Interviewer: The target is RNA 2',3'-cyclic phosphodiesterase from Alkalibaculum bacchi.
Target sequence: MRLFLGITFQEEILQEVGQTIHRLKKNSIKGNFTRKKNLHLTLAFLGEIDERQIIKIEEIMNSIDMNPFVIELDILGKFRSRGGDIYWIGFKESAQLQRLYEELSRKLRKNGFLLEDRPYTPHLTLGRKVILDEKIDIETLSKEIPNLQIEISEIHLIQSHRVDEVLTYTPIRIKLMQN
Starting binder, a 65-residue minibinder: ETVEERLERVLGELAAEFEAAGRPFYLARQPPVDPDGEPIDDPAAALYAVFDEETRRLYRVRPNV

Predicted structure:
């Protein structure tokens, strides 16, 4: 199973970010834009995982001892890629998000899960293989991003798979953070 | 020898050391991915390791080792 740990969002947030995706799409020559229901913040990409390891991942998730916290949308960024770039919304610096990421990563590695060792760049992917119109700069689009505060209260173990050839993210385990 | 064949060979050699020592271990592999977790055509970005179940340490195998 292709699995990742991540954070999903309430409908109000999905609607606001959906408007940003629309503006990005409108100002792009081409791209594969993220469906609203697929919007997420990745904490850890696990890759192909045997179903027998899910119990261990759930135990790690349940061992996280953090209260809910708030993060904020920042500006647009991109990762360079062949055939077009990956465009995303960043998040303002958050000590709590960084701690959550580090604690999950440490526990996952200590339990034999291979994780990438690149610096963590929290991001909300809006589109892949995006070619922006040459007349449009990314900074102008960033001014349209809403000032949203987002409560982080759940951690999801999510399967990435295709259902009828449609990329689908299915939560299979959920950890609720407690006050 | 390809990068992938070298990674598999070195992983196998390290695993054989664990077997000979009677140490419990687990083989870990991850395909090469971009920062967004999508597959890429870069075999050197793949993650290969032996997990020592006794010490709980990952011994990462790299293409340039």
């Amino acid at each position: 199973m292709r699995l990742f740990l991540g954070i999903t969002f309430q409908e109000e947030i999905l609607q606001e970010v959906g408007q940003t995706i629309h503006r990005l799409k409108k100002n792009s020559i081409k791209g594969n834009f993220t469906r609203k229901k697929n919007l997420h913040l990745t904490l850890a990409f696990l890759g192909e995982i045997d179903e027998r390891q899910i119990i261990k991942i759930e135990e790690i998730m349940n061992s996280i001892d953090m209260n809910p916290f708030v993060i904020e949308l920042d500006i647009l960024g991109k990762f360079r890629s062949r055939g077009g770039d990956i465009y995303w919304i960043g998040f303002k610096e958050s000590a709590q998000l960084q701690r959550l990421y580090e604690e999950l990563s440490r526990k996952l590695r200590k339990n034999g899960f291979l994780l990438e060792d690149r610096p963590y760049t929290p991001h909300l992917t809006l589109g892949r293989k995006v070619i922006l119109d040459e007349k449009i700069d990314i900074e102008t689009l960033s001014k349209e991003i809403p000032n949203l505060q987002i409560e982080i209260s759940e951690i999801h173990l999510i399967q990435s798979h295709r259902v009828d050839e449609v990329l689908t993210y299915t939560p299979i385990r959920i950890k609720l953070m407690q006050n | 020898e390809t990068v992938e064949e070298r990674l598999e060979r070195v992983l196998g050699e390290l695993a054989a050391e664990f077997e000979a020592a009677g140490r419990p271990f687990y083989l870990a592999r991850q395909p090469p991915v971009d920062p967004d977790g999508e597959p890429i055509d870069d075999p050197a970005a793949a993650l290969y390791a032996v997990f020592d179940e006794e010490t709980r340490r990952l011994y990462r195998v790299r293409p340039n080792v």
Every structure and binding effect discussed here is predicted by computation, not measured in a laboratory. The first round is R60→P. What does R60 do beforehand?

Designer: R60 sits on the binder's third strand and forms a salt bridge with the target's D117. Replacing it is expected to leave affinity about unchanged, so the working design stays as it was. P60 has no lasting contact with the target. Proline cannot replace the lost charge pair, yet that pair seems to matter little here.

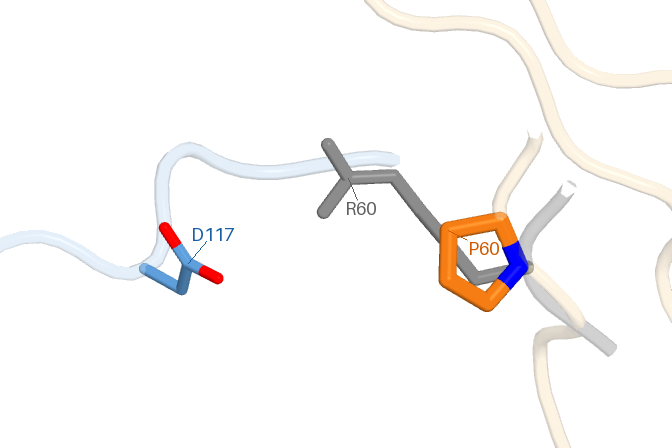
Close-up of R60→P, with the old side chain in gray, the new one in orange and the target's D117 in blue. Here and below, any dashes link polar atoms that lie close in one sampled model; the text follows the consensus of the predictions, so the two can differ.

Interviewer: Next is R29→E, on the first strand.

Designer: R29 only grazes the target's L114. Even so, the mutation is expected to hurt badly, and it is dropped. The model no longer settles on a binding pose. So slight a contact doesn't explain so large a loss, though the reversed charge may play a part.

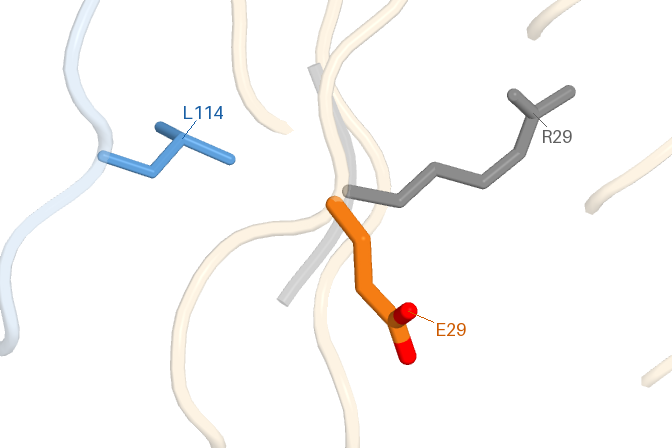
R29→E laid onto the earlier design's pose, near the target's L114.

Interviewer: Then D36→H, in a binder loop.

Designer: D36 is busy: it hydrogen-bonds to the target's H123 and T125, rests against T125 and R128, and forms a salt bridge with R128. Histidine there is expected to reduce affinity, and the working design keeps its aspartate. No reliable pose emerges, perhaps because histidine lacks the negative charge that pairs with R128.

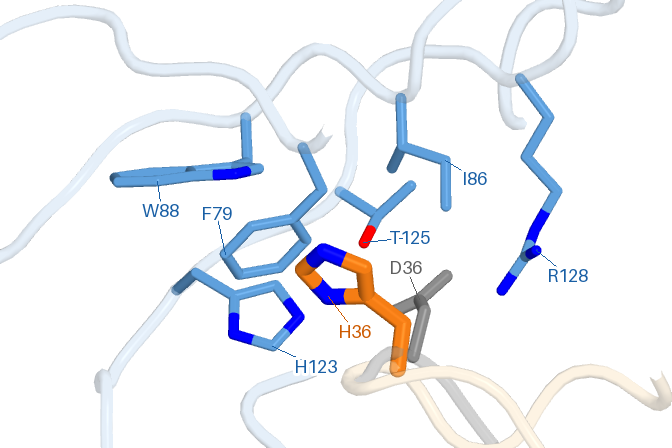
D36→H laid onto the earlier design's pose, with the target's F79, I86, W88, H123, T125 and R128.

Interviewer: The same position comes up again, as D36→V. What is at stake?

Designer: The same hydrogen bonds and salt bridge, now facing a side chain with neither charge nor polarity. This one is expected to hurt affinity severely, and it isn't kept. Again the model can't place the binder with confidence. Valine can't make aspartate's polar contacts, which probably contributes.

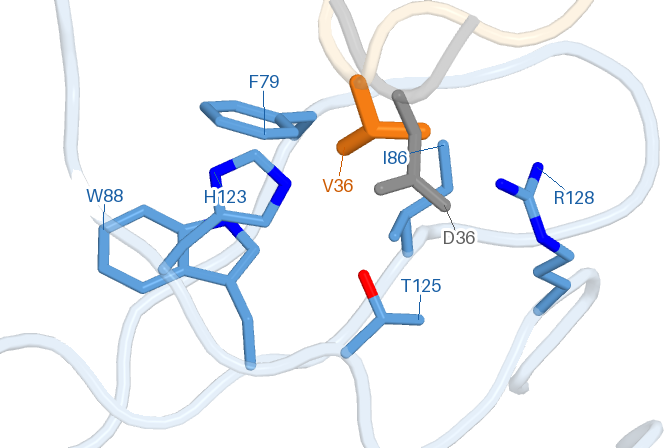
D36→V laid onto the earlier design's pose, with the target's F79, I86, W88, H123, T125 and R128.

Interviewer: A49→T moves us to the second strand.

Designer: A49 is a small residue lying against the target's L114. Threonine is expected to reduce affinity sharply, so alanine stays. The prediction gives no dependable pose. Threonine is bulkier and more polar, and either could disturb a close contact with leucine.

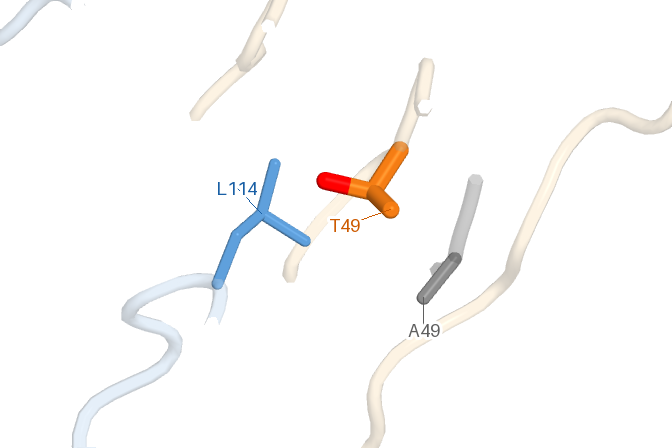
Close-up of A49→T beside the target's L114.

Interviewer: And L47→V, on the same strand?

Designer: L47 also makes a greasy contact with L114. Trimming it to valine is expected to hurt, and the change is set aside. The pose becomes uncertain. Valine is shorter, so it may cover L114 less well.

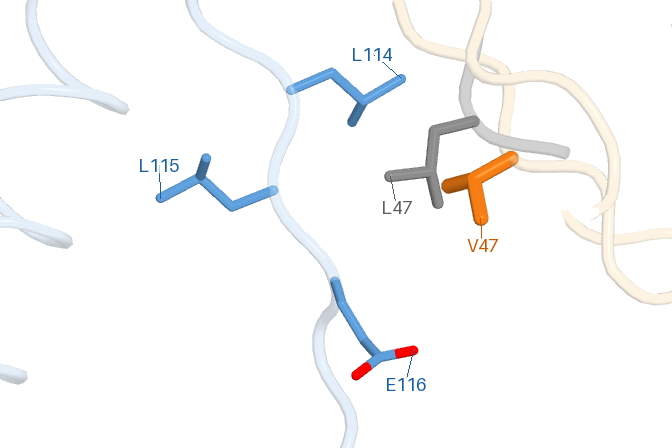
Close-up of L47→V with the target's L114, L115 and E116.

Interviewer: Back to position 49, this time with A49→L. L114 is greasy, so does a larger greasy residue suit it?

Designer: A49 already touches L114, and leucine would offer more surface. Yet it is expected to hurt affinity badly, and the working design is unchanged. There is no trustworthy pose to inspect. Since threonine fares just as poorly, the likely common factor is size: both are larger than alanine.

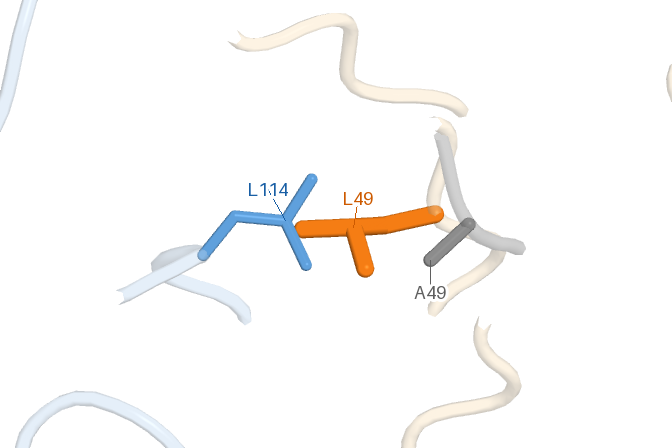
A49→L laid onto the earlier design's pose, beside the target's L114.

Interviewer: Now R62→K, which keeps the positive charge.

Designer: R62 lies in a loop near the target's D117, with only a fleeting contact. The swap is expected to make next to no difference, and it isn't carried forward. K62 makes no steady contact either. Elsewhere, P39 gains a contact with R2, while V33 and D34 lose backbone hydrogen bonds to R118. Keeping the charge may be why so little changes.

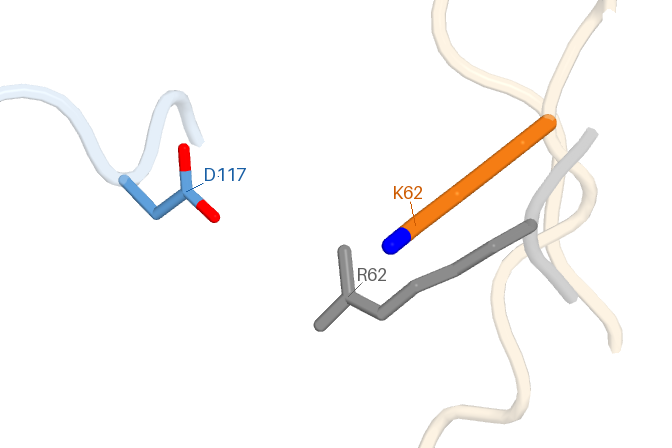
Close-up of R62→K near the target's D117.

Interviewer: D36→L returns to the loop aspartate.

Designer: D36 still has its hydrogen bonds to H123 and T125 and its salt bridge with R128. Leucine is expected to reduce affinity, so it is rejected. The model offers no firm pose. Like valine, leucine has no charge to offer R128.

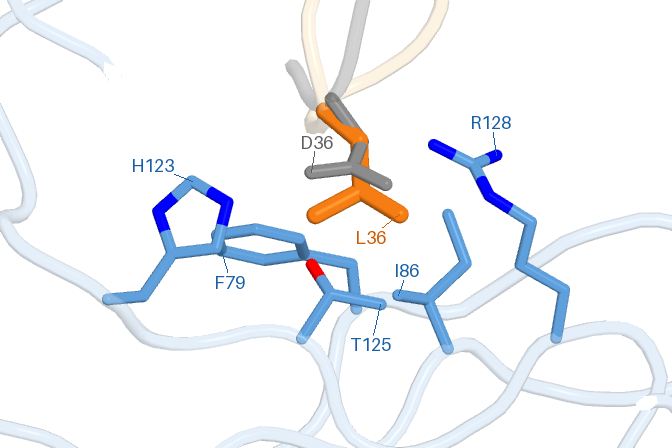
D36→L laid onto the earlier design's pose, with the target's F79, I86, H123, T125 and R128.

Interviewer: The next round makes two mutations at once, A28→L/F51→Y.

Designer: A28, on the first strand, touches L114. F51, on the second, lies against K110, N111 and G112. Together the changes are expected to help, and both enter the working design. L28 stays against L114, while Y51 keeps F51's contacts and adds a hydrogen bond to the backbone of K110. R62 now pairs with D117, though Y26, D34 and L58 each lose a contact. Tyrosine's hydroxyl allows the new bond, but the round can't say which mutation deserves the credit.

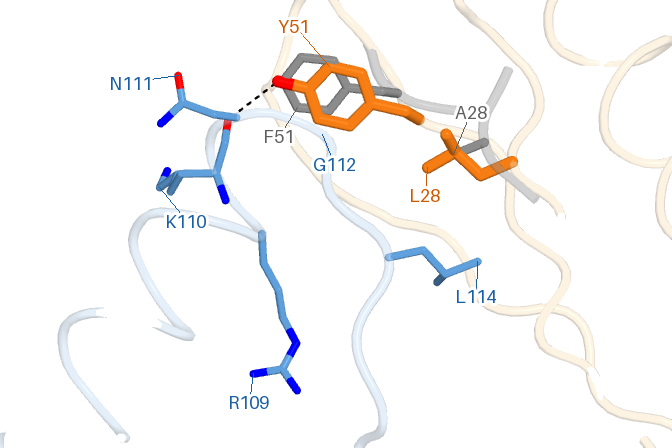
Close-up of A28→L/F51→Y with the target's R109, K110, N111, G112 and L114.

Interviewer: D41→Y is in a loop. Does D41 touch the target?

Designer: Not steadily. Still, tyrosine is expected to hurt affinity a great deal, and D41 remains. The predicted pose falls apart, and the contacts don't show why.

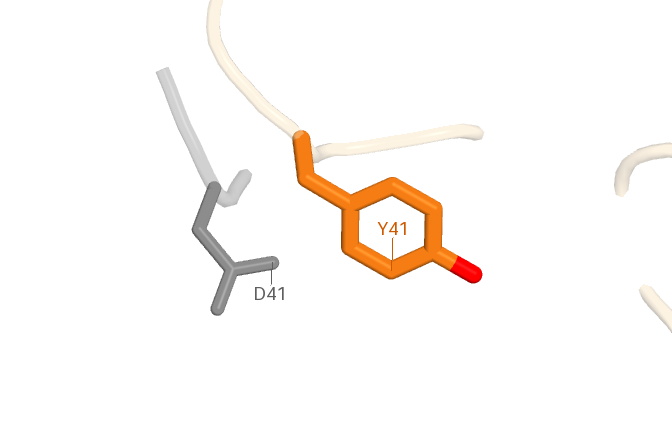
Close-up of D41→Y, where no target residue is close enough to be drawn.

Interviewer: What about G37→H, next to D36?

Designer: G37 has no side chain to use, but its backbone hydrogen-bonds to the target's R2. Histidine is expected to enhance affinity, and it joins the working design. H37 keeps the backbone bond, settles against T42 and F45, and hydrogen-bonds to E116. An aromatic, polar side chain plausibly suits that mix of neighbors.

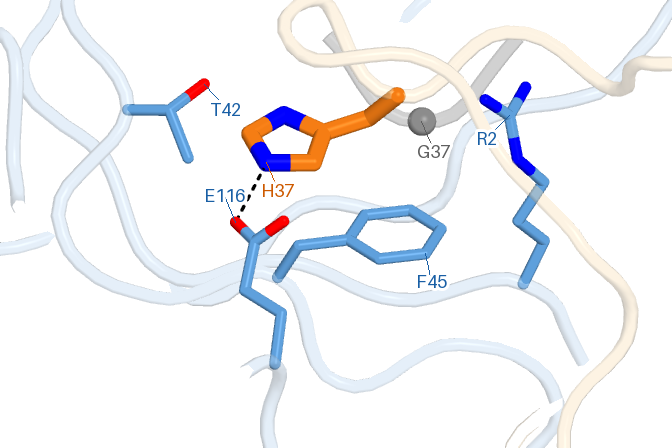
Close-up of G37→H with the target's R2, T42, F45 and E116.

Interviewer: Q30→L, on the first strand?

Designer: Q30's side chain hydrogen-bonds to the backbone of L46 and E48, and it also rests against G47 and L114. Leucine is expected to hurt badly, so glutamine stays for now. No convincing pose remains. Leucine can't form those hydrogen bonds, a likely part of the problem.

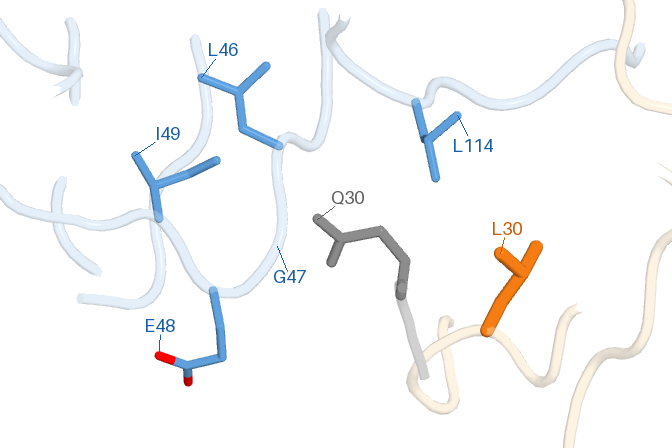
Close-up of Q30→L with the target's L46, G47, E48, I49 and L114.

Interviewer: D36→K puts a positive charge in the aspartate's place.

Designer: D36 now touches I86 and T125, hydrogen-bonds to H123 and T125, and pairs with R128. Lysine is expected to reduce affinity drastically, and it goes no further. The model loses its grip on the pose. Lysine would set like charge against R128, and none of the four replacements tried here keeps aspartate's negative charge.

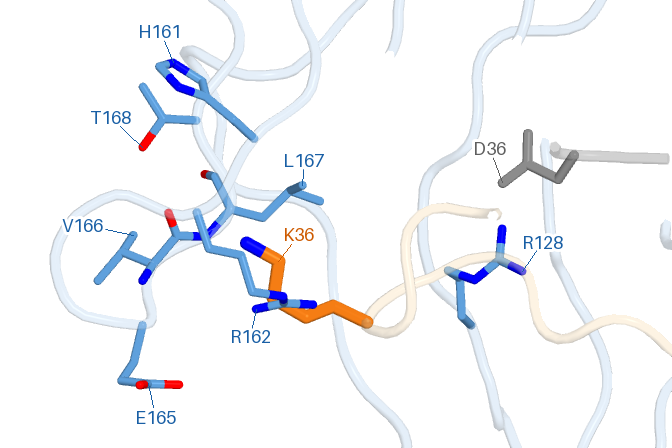
D36→K laid onto the earlier design's pose, with the target's R128, H161, R162, E165, V166, L167 and T168.

Interviewer: Position 30 again, with Q30→K.

Designer: Q30 still holds the backbone of L46 and E48. Lysine is expected to help, and it becomes part of the working design. K30 hydrogen-bonds to the backbone of F45 and L114, lies against both residues, and forms a salt bridge with E116. H37 loses its bond to E116 and A49 its contact with L114, while V33, L47 and L58 gain contacts. Lysine stays polar, as leucine does not, and adds a charge that suits E116.

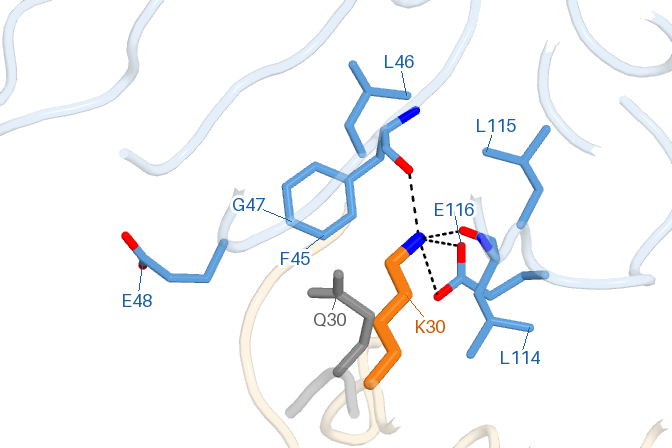
Close-up of Q30→K with the target's F45, L46, G47, E48, L114, L115 and E116.

Interviewer: R29→F revisits the neighboring residue.

Designer: R29 still only brushes L114. Phenylalanine is expected to hurt affinity, and arginine stays. F29 touches L114 just as lightly. K30 and A49 gain contacts, but E38 loses its salt bridge with R128. The local contact doesn't account for the loss; giving up the positive charge may matter, as it may with glutamate.

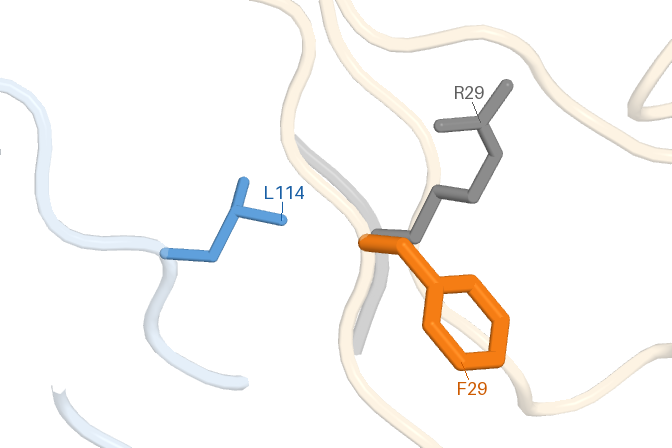
Close-up of R29→F near the target's L114.

Interviewer: Y26→T, also on the first strand?

Designer: Y26 lightly touches the target's K56, N111 and G112. Threonine is expected to enhance affinity, and it is carried forward. Yet T26 makes no lasting contact, so the contacts leave the gain unexplained.

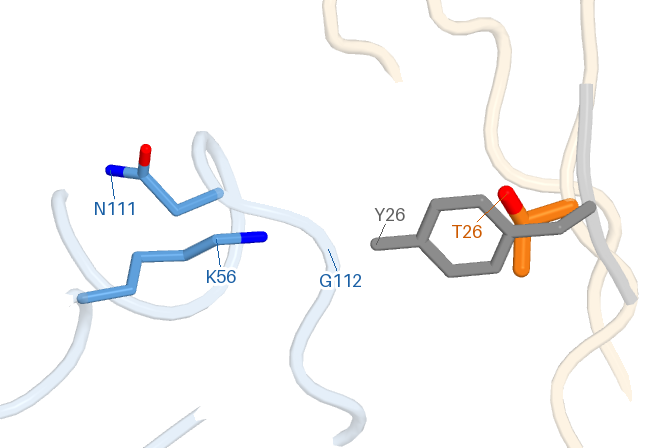
Close-up of Y26→T with the target's K56, N111 and G112.

Interviewer: And R60→N, at the position where proline was tried?

Designer: R60 pairs with D117. Asparagine is expected to hurt affinity severely, so R60 stays. No stable pose is predicted. Losing the charge pair can't be the whole story, since proline loses it too with little effect, albeit in the starting design.

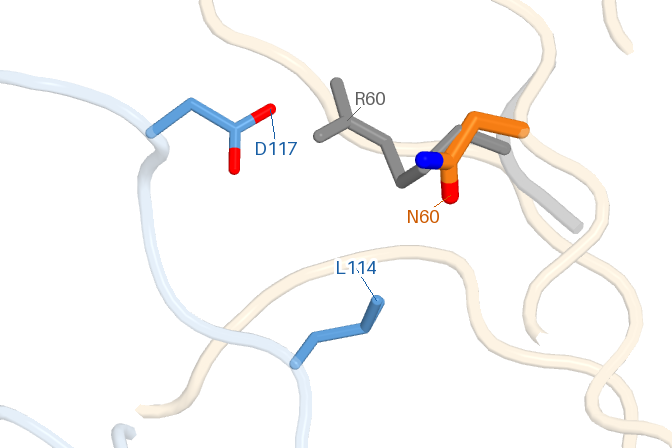
R60→N laid onto the earlier design's pose, with the target's L114 and D117.

Interviewer: Where does that leave the working design?

Designer: The best design carries Y26→T, A28→L, Q30→K, G37→H and F51→Y, and is expected to bind far better than the start.
Final binder: ETVEERLERVLGELAAEFEAAGRPFTLLRKPPVDPDHEPIDDPAAALYAVYDEETRRLYRVRPNV

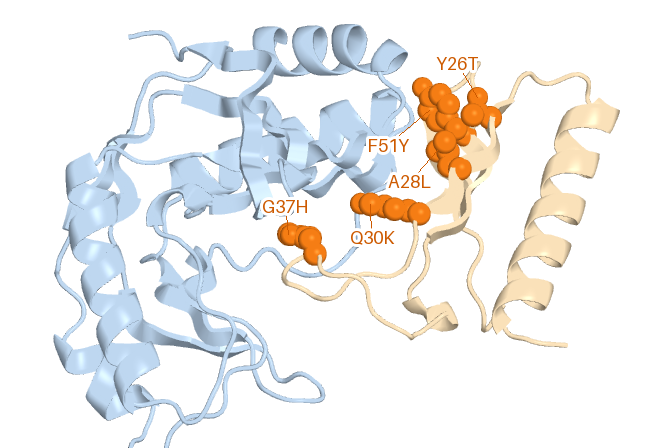
The whole final complex, with the target in pale blue, the binder in pale orange and the side chains that differ from the start as orange spheres.

Interviewer: So what does this target want from a binder?

Designer: The predictions favor a negative residue at 36, where aspartate meets H123, T125 and R128; histidine, valine, leucine and lysine all lose out. At 30 they favor a long, polar side chain, with lysine ahead of glutamine because it can also pair with E116, and leucine a poor choice. Histidine beats glycine at 37, beside T42 and F45.

Around L114, fit matters as much as greasiness: leucine is better than valine at 47, and alanine better than threonine or leucine at 49. Leucine at 28 and tyrosine at 51 are favored as a pair, their separate merits unknown.

Some lessons rest on outcomes alone. Arginine is preferred at 29 over glutamate or phenylalanine, aspartate at 41 over tyrosine, and threonine at 26 over tyrosine, though contacts explain none of these well. At 60, arginine is the safer choice, as asparagine does badly and proline is tolerated only in the starting design. At 62, lysine does about as well as arginine there, before R62 pairs with D117. Above all, avoid removing the charge at 36, the polarity at 30 or the small residue at 49.